The target is a winged helix DNA-binding domain-containing protein from Actinomycetes, or possibly one domain of it.

Target sequence: MKVAAFLAGCDEAEFGTVAAQTSTSASVLSKAATALEDAGYVRVRKGHVGRRPRTWLCLTEEGRAAYSAHLRALEDLTALARTSTGATLEDS

Starting binder, a 92-residue miniprotein: SLSPAMRRLLRRRARRLRGMANPREALAFAALAPPEIAEQARAEGRPPSRRERAIMRELRRLGVRMYRALEAGNREEFRRLQREYVEFLESQ

A model of the two together, with the target as the first chain:
Amino acid sequence: MKVAAFLAGCDEAEFGTVAAQTSTSASVLSKAATALEDAGYVRVRKGHVGRRPRTWLCLTEEGRAAYSAHLRALEDLTALARTSTGATLEDS
Amino acid sequence: SLSPAMRRLLRRRARRLRGMANPREALAFAALAPPEIAEQARAEGRPPSRRERAIMRELRRLGVRMYRALEAGNREEFRRLQREYVEFLESQ
Repeated sequence: MKVAAFLAGCDEAEFGTVAAQTSTSASVLSKAATALEDAGYVRVRKGHVGRRPRTWLCLTEEGRAAYSAHLRALEDLTALARTSTGATLEDS
Repeated sequence: SLSPAMRRLLRRRARRLRGMANPREALAFAALAPPEIAEQARAEGRPPSRRERAIMRELRRLGVRMYRALEAGNREEFRRLQREYVEFLESQ
């Protein structure tokens, strides 16, 4: 979820930047990116800066649509958590 | 062929989606299916199979159409697509 949230604000972001900005270890980010790429929600671009390999991530069109739908559901749950335990979910 | 756990996952999601009356909630729920399928395959110690990739591809295509119907305010088209999504899951 944090990875998708960060990528939604970008056209493309380098793997190390995503890891740093989401406070996600390289191992965890790699697994999340693999699952999202397998699902067709993230596209992975490989390249180099000098001789150093680099990986860039971006959301696909389907990934942005899925994140938008998720954001609305998550916002409802976040509002519930902030107001009280056991409160009825708001109509979305 | 699908593993028993994977088949149970698809049937549970179909049952849940069939009962959702709120289009935004239904779309958000439907959008979770591709990454859950990918994560289930990885939890079984393997990447998604060819059949699982085909399932995820079709679910993404249906999901985008549901998203577009929702944006257009076309409730009948959304409900038709929701039923199609459910029936597709049930047929696997």

The site spans two helical stretches of the target, T34 to A39 and E62 to L77, plus loop residues G40 and Y41. All structures and binding changes here are computed, and none has been measured. Each variant alters the incumbent, the best binder so far, beginning with a design that has no reliable predicted placement on the target.

Q: Could R to K at position 7, A to L at 31 and A to F at 38 boost binding?

A: No, they likely reduce it. Neither this variant nor the start docks convincingly, so contacts cannot explain why.

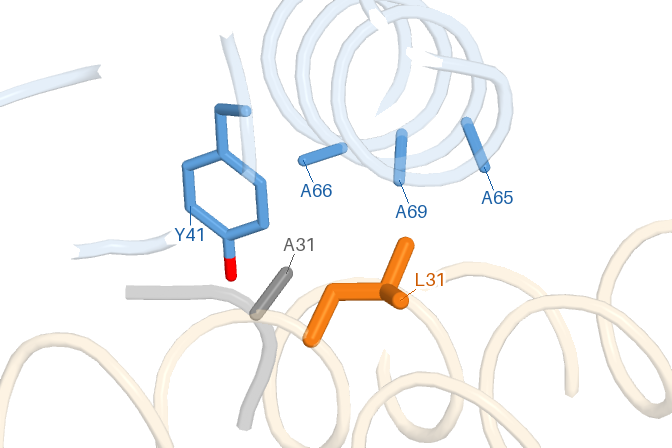
A to L at 31 near target Y41, A65, A66 and A69, with the old side chain gray, the new orange and the target blue. The close-ups each come from a single predicted structure, whose polar contacts are dashed; a bond that most other predictions lack is treated as absent in the text.

Q: Is binding preserved with Y to F at position 85?

A: No, predicted binding drops. The binder's fourth helix loses a hydroxyl, but there is still no dependable interface to interpret.

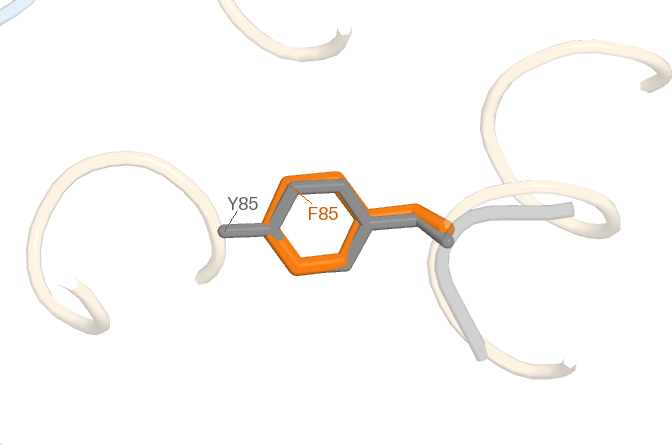
Y to F at 85, with no target residue close enough to draw.

Q: Do R to L at position 24 and A to Q at 38 give the target a stronger partner?

A: No, a weaker one is predicted. These second-helix mutations leave the placement uncertain, and the start remains the incumbent.

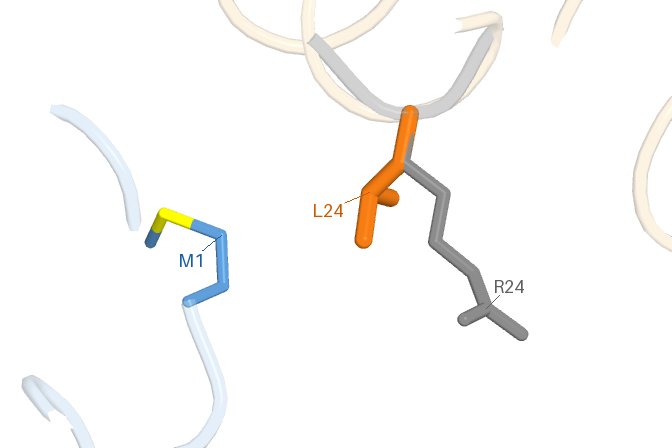
R to L at 24 near target M1, with the old binder overlaid on the new pose.

Q: How do N to S at position 22, E to Q at 25 and L to A at 27 affect the bound state?

A: It is greatly stabilised in the model, and all three carry forward. A defined interface appears: binder S22 hydrogen-bonds to target D76, Q25 bonds to the backbone of target A73, and A27 grazes target A69. Removing a negative charge near target D76 may help, though no mutation can take sole credit.

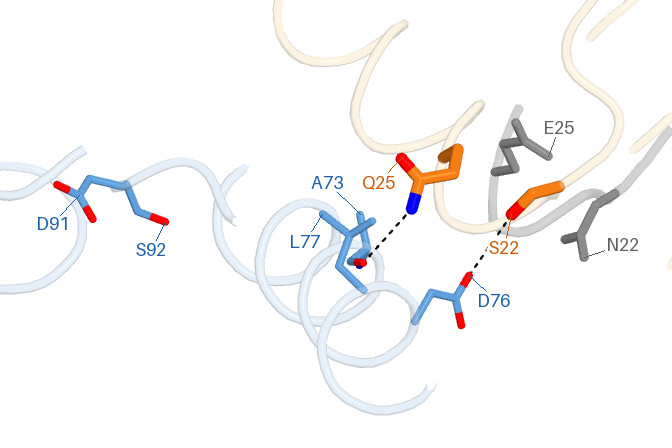
E to Q at 25 and N to S at 22 near target A73, D76 and L77.

Q: Could P to I at position 35 raise affinity?

A: Yes, it likely does, and I35 joins the incumbent. Proline rests against target A39 and Y41, while isoleucine reaches L36 and Y41. A better hydrophobic fit plausibly outweighs the lost salt bridge between binder R68 and target E61.

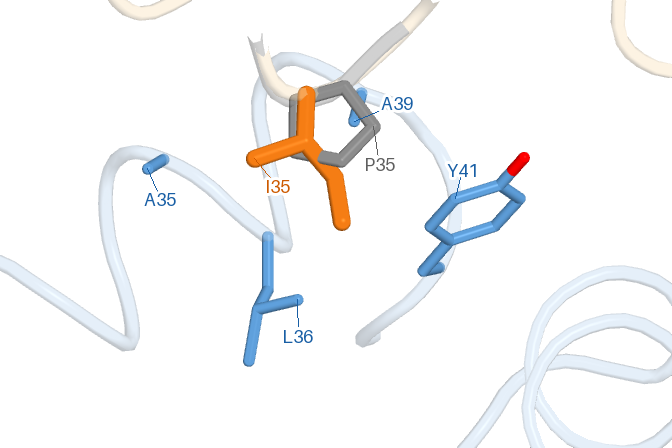
P to I at 35 near target L36, A39 and Y41.

Q: Does binding hold with M to H at position 56 and Y to W at 67?

A: No, predicted binding falls sharply, leaving no clear pose. Binder M56 lies against target D38, and Y67 covers target A65, S68 and A69. Tryptophan may be too bulky there, but histidine could also be responsible.

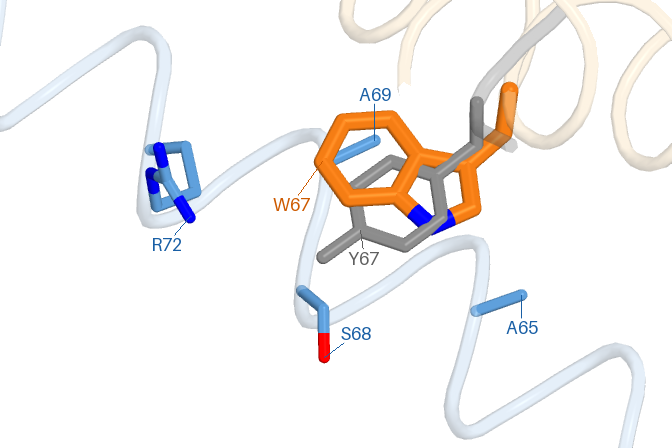
Y to W at 67 near target A65, S68, A69 and R72.

Q: Does Q to E at position 25 make a stronger partner?

A: No, likely a weaker one. The hydrogen bond to target A73's backbone gives way to a glancing contact, probably because glutamine's amide can donate a hydrogen bond and charged glutamate cannot.

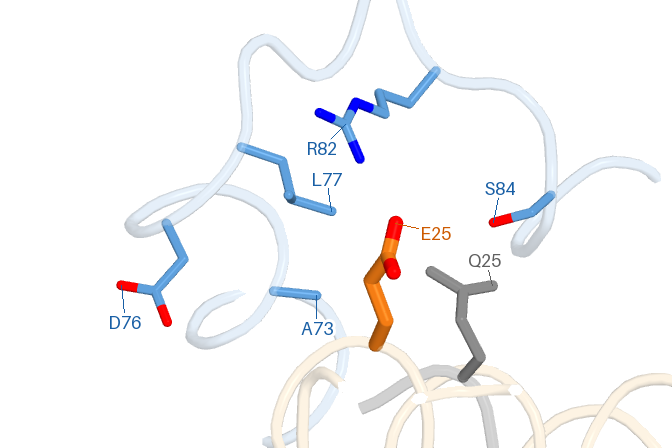
Q to E at 25 near target A73, D76 and L77.

Q: What do R to K at position 42, R to M at 60 and E to M at 71 do to the bound state?

A: The modelled complex is strongly destabilised and loses its defined placement. In the incumbent, R42 forms a salt bridge with target D38, R60 bonds to target A39's backbone, and E71 only brushes target R72. The arginines seem the likelier losses.

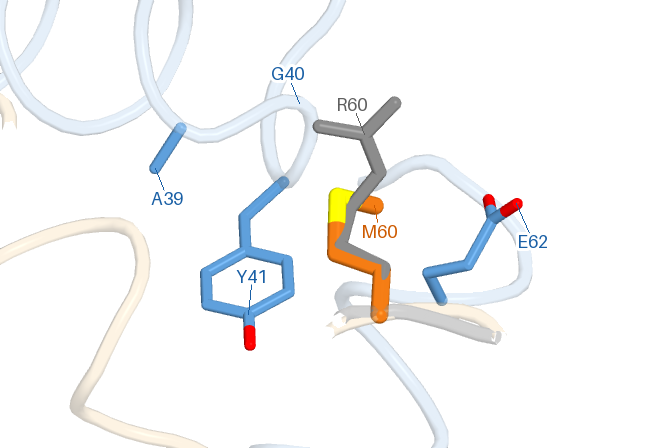
R to M at 60, overlaid on the earlier pose, near target A39, G40, Y41 and E62.

Q: Could I to D at position 35, Y to W at 67 and R to F at 68 boost binding?

A: No, they likely reduce it greatly, and docking becomes uncertain. Aspartate puts a charge where I35 meets hydrophobic target L36 and Y41, a plausible penalty. The new rings near target A65 may also contribute.

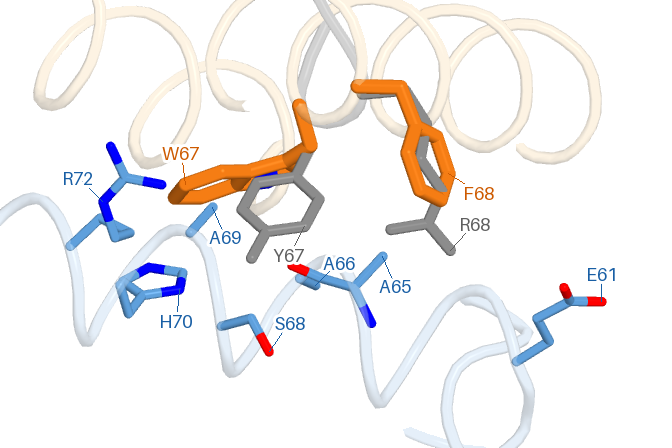
Y to W at 67 and R to F at 68, overlaid on the earlier pose, near target E61, A65, S68 and A69.

Q: Is binding preserved with P to K at position 48?

A: Yes, essentially preserved in the prediction, though the incumbent keeps proline. This loop residue goes from leaning on target D38 to forming a salt bridge with it and bonding to its backbone. Packing shifts elsewhere, including binder I35 leaving target L36, may offset the gain.

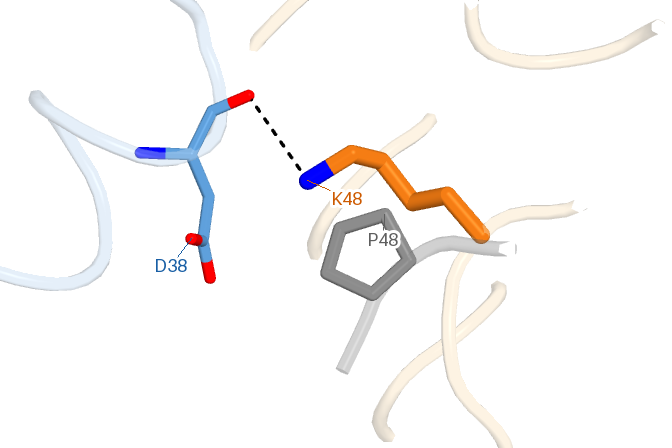
P to K at 48 near target D38.

Q: Does Q to L at position 25 give the target a stronger partner?

A: No, a weaker one is expected. Leucine nestles against target A73 and L77, but that apparently cannot replace glutamine's hydrogen bond to the backbone.

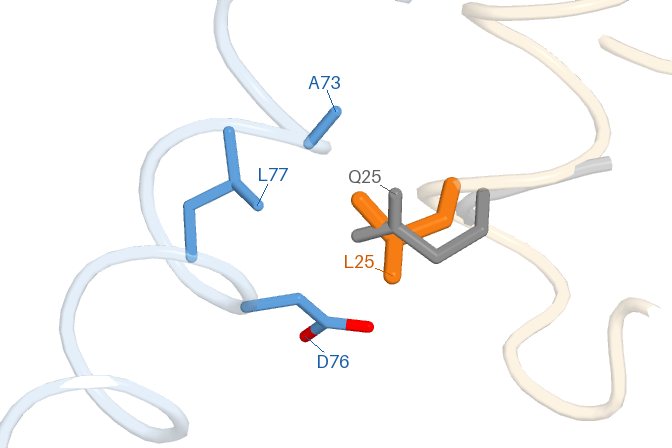
Q to L at 25 near target A73, D76 and L77.

Q: How does Q to V at position 25 affect the bound state?

A: It is destabilised in the model. Short, nonpolar valine only skims target A73 and loses the hydrogen bond. A new contact between binder E39 and target A35 seems not to compensate.

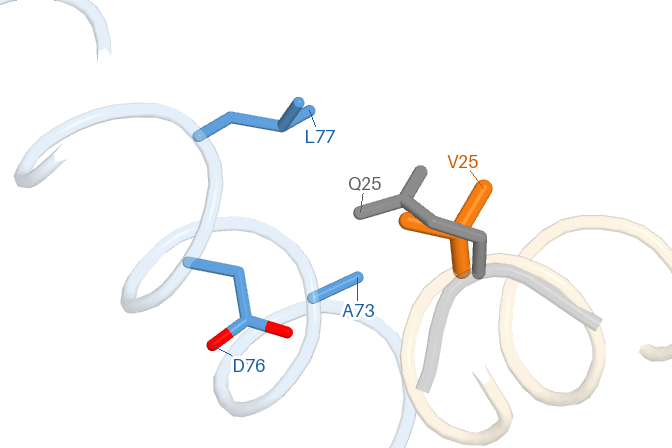
Q to V at 25 near target A73, D76 and L77.

Q: Could A to R at position 31 and P to T at 34 raise affinity?

A: No, predicted affinity plunges, with no trustworthy pose. Binder A31 sits against target A66 while its backbone bonds to target Y41, and P34 touches target A39 and Y41. Arginine may crowd this patch, or threonine may fit it poorly.

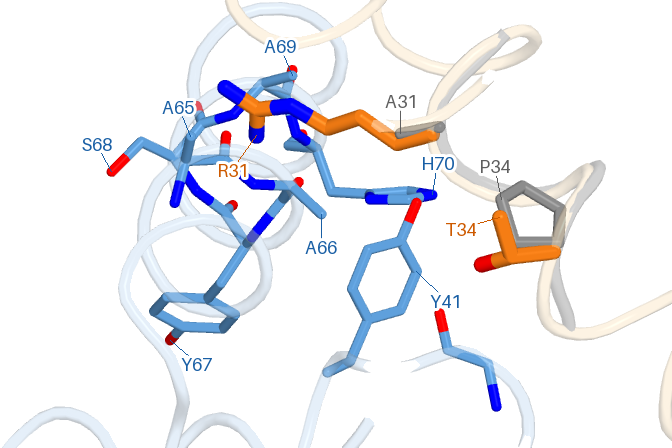
A to R at 31 and P to T at 34, overlaid on the earlier pose, near target A39, Y41 and A66.

Q: Is binding preserved with R to Q at position 24, A to R at 31 and R to L at 60?

A: No, computed binding is much reduced and the placement unresolved. Binder R24 lies against target D76 and the like-charged R72. Any relief from that repulsion seems outweighed, perhaps by crowding at 31 or the loss of R60's hydrogen bond.

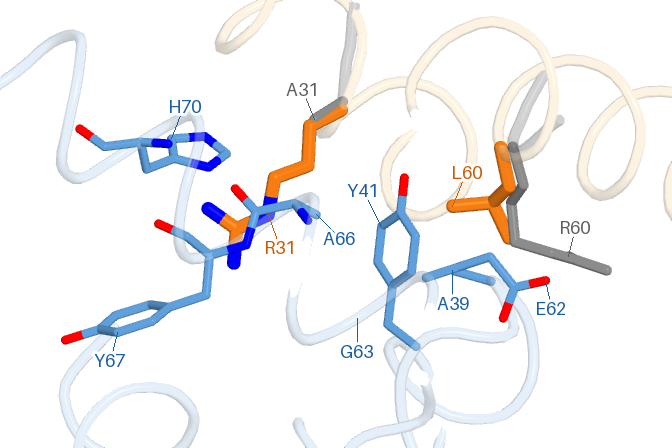
R to L at 60 and A to R at 31, overlaid on the earlier pose, near target A39, Y41, E62 and A66.

Q: Do A to L at position 31 and V to T at 64 make a stronger partner?

A: No, likely an equivalent one, so the incumbent stays. L31 keeps alanine's contacts with target Y41 and A66, while T64 touches target E62 less than valine does. Gains elsewhere, including a salt bridge from binder R60 to target E62, may balance that.

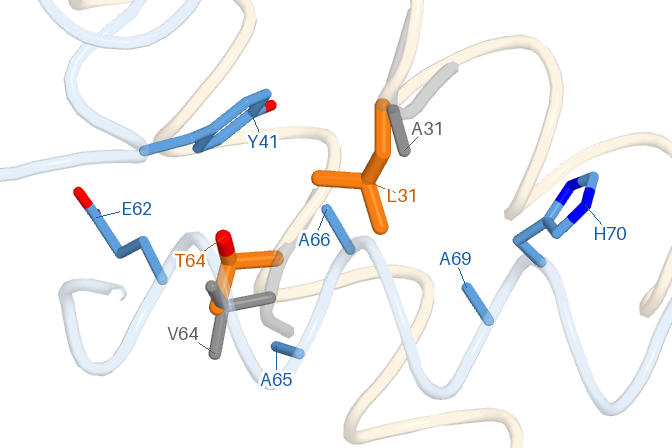
A to L at 31 and V to T at 64 near target Y41, E62 and A66.

Q: What do A to L at position 31 and R to W at 60 do to the bound state?

A: It is predicted to be heavily destabilised, with no settled geometry. Since the previous variant tolerates L31, suspicion falls on tryptophan, which probably cannot mimic arginine's reach to target A39's backbone.

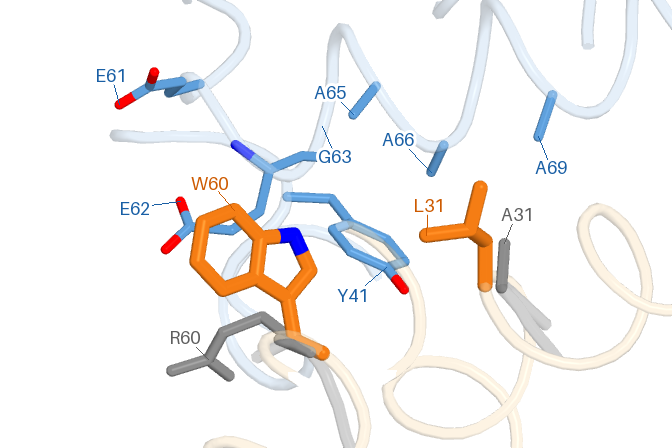
R to W at 60 and A to L at 31, overlaid on the earlier pose, near target Y41, E62 and A66.

Q: Could L to E at position 32 and M to I at 56 boost binding?

A: Yes, they likely do, and both carry forward. Position 56 shifts its packing from target D38 to A39, while 32 has no lasting target contact before or after. Binder E39 and R42 gain contacts with target A35 and T34 respectively, and R60 stops packing against target A39. A snugger fit is plausible, but neither mutation is tested alone.

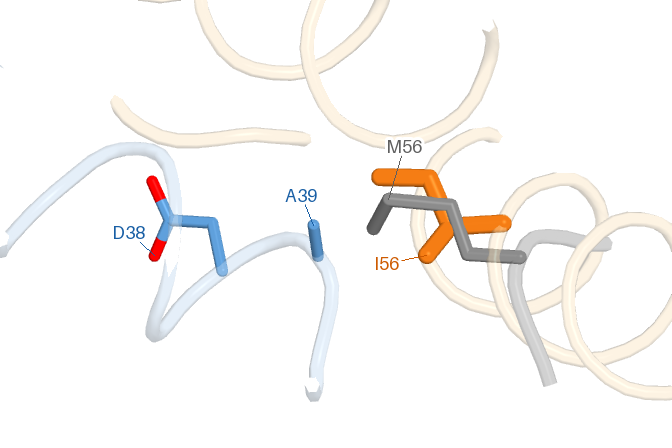
M to I at 56 near target D38 and A39.

Q: Is binding preserved with R to Y at position 60?

A: No, predicted binding falls steeply and the pose becomes unreliable. R60 bonds to target A39's backbone and lies along target G40, Y41 and E62. This lone mutation suggests a rigid, neutral ring cannot replace arginine's flexible, positively charged chain.

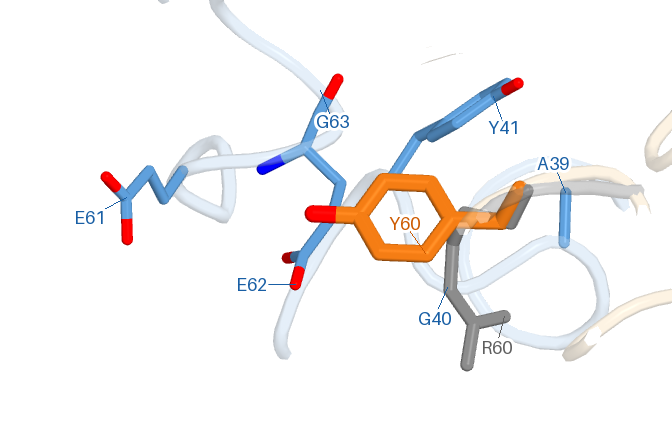
R to Y at 60, overlaid on the earlier pose, near target A39, G40, Y41 and E62.

The best design overall carries S22, Q25, A27, E32, I35 and I56. It has a confidently modelled interface and is predicted to bind far better than the start.

Final sequence: SLSPAMRRLLRRRARRLRGMASPRQAAAFAAEAPIEIAEQARAEGRPPSRRERAIIRELRRLGVRMYRALEAGNREEFRRLQREYVEFLESQ

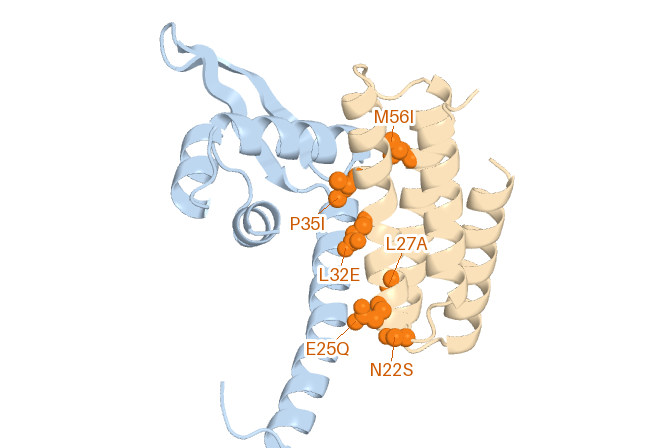
The final complex, with the target pale blue, the binder pale orange and side chains that differ from the start as orange spheres.

The predictions favor an interface carried by the binder's second and third helices. The clearest preferences are glutamine at 25 to hydrogen-bond with target A73's backbone, hydrophobic isoleucine at 35 against target L36 and Y41, and arginine at 60 reaching target A39's backbone.

Support is less direct, coming from combined mutations, for serine at 22 by target D76, proline at 34 on target Y41, arginine at 42 pairing with target D38, isoleucine at 56 on target A39, and tyrosine at 67 across target A65 to A69. Position 31 appears to accept alanine or leucine, and 48 proline or lysine.

The predictions disfavor glutamate, leucine or valine at 25 and replacing arginine at 60. More tentatively, they argue against arginine at 31, aspartate at 35 and tryptophan at 67.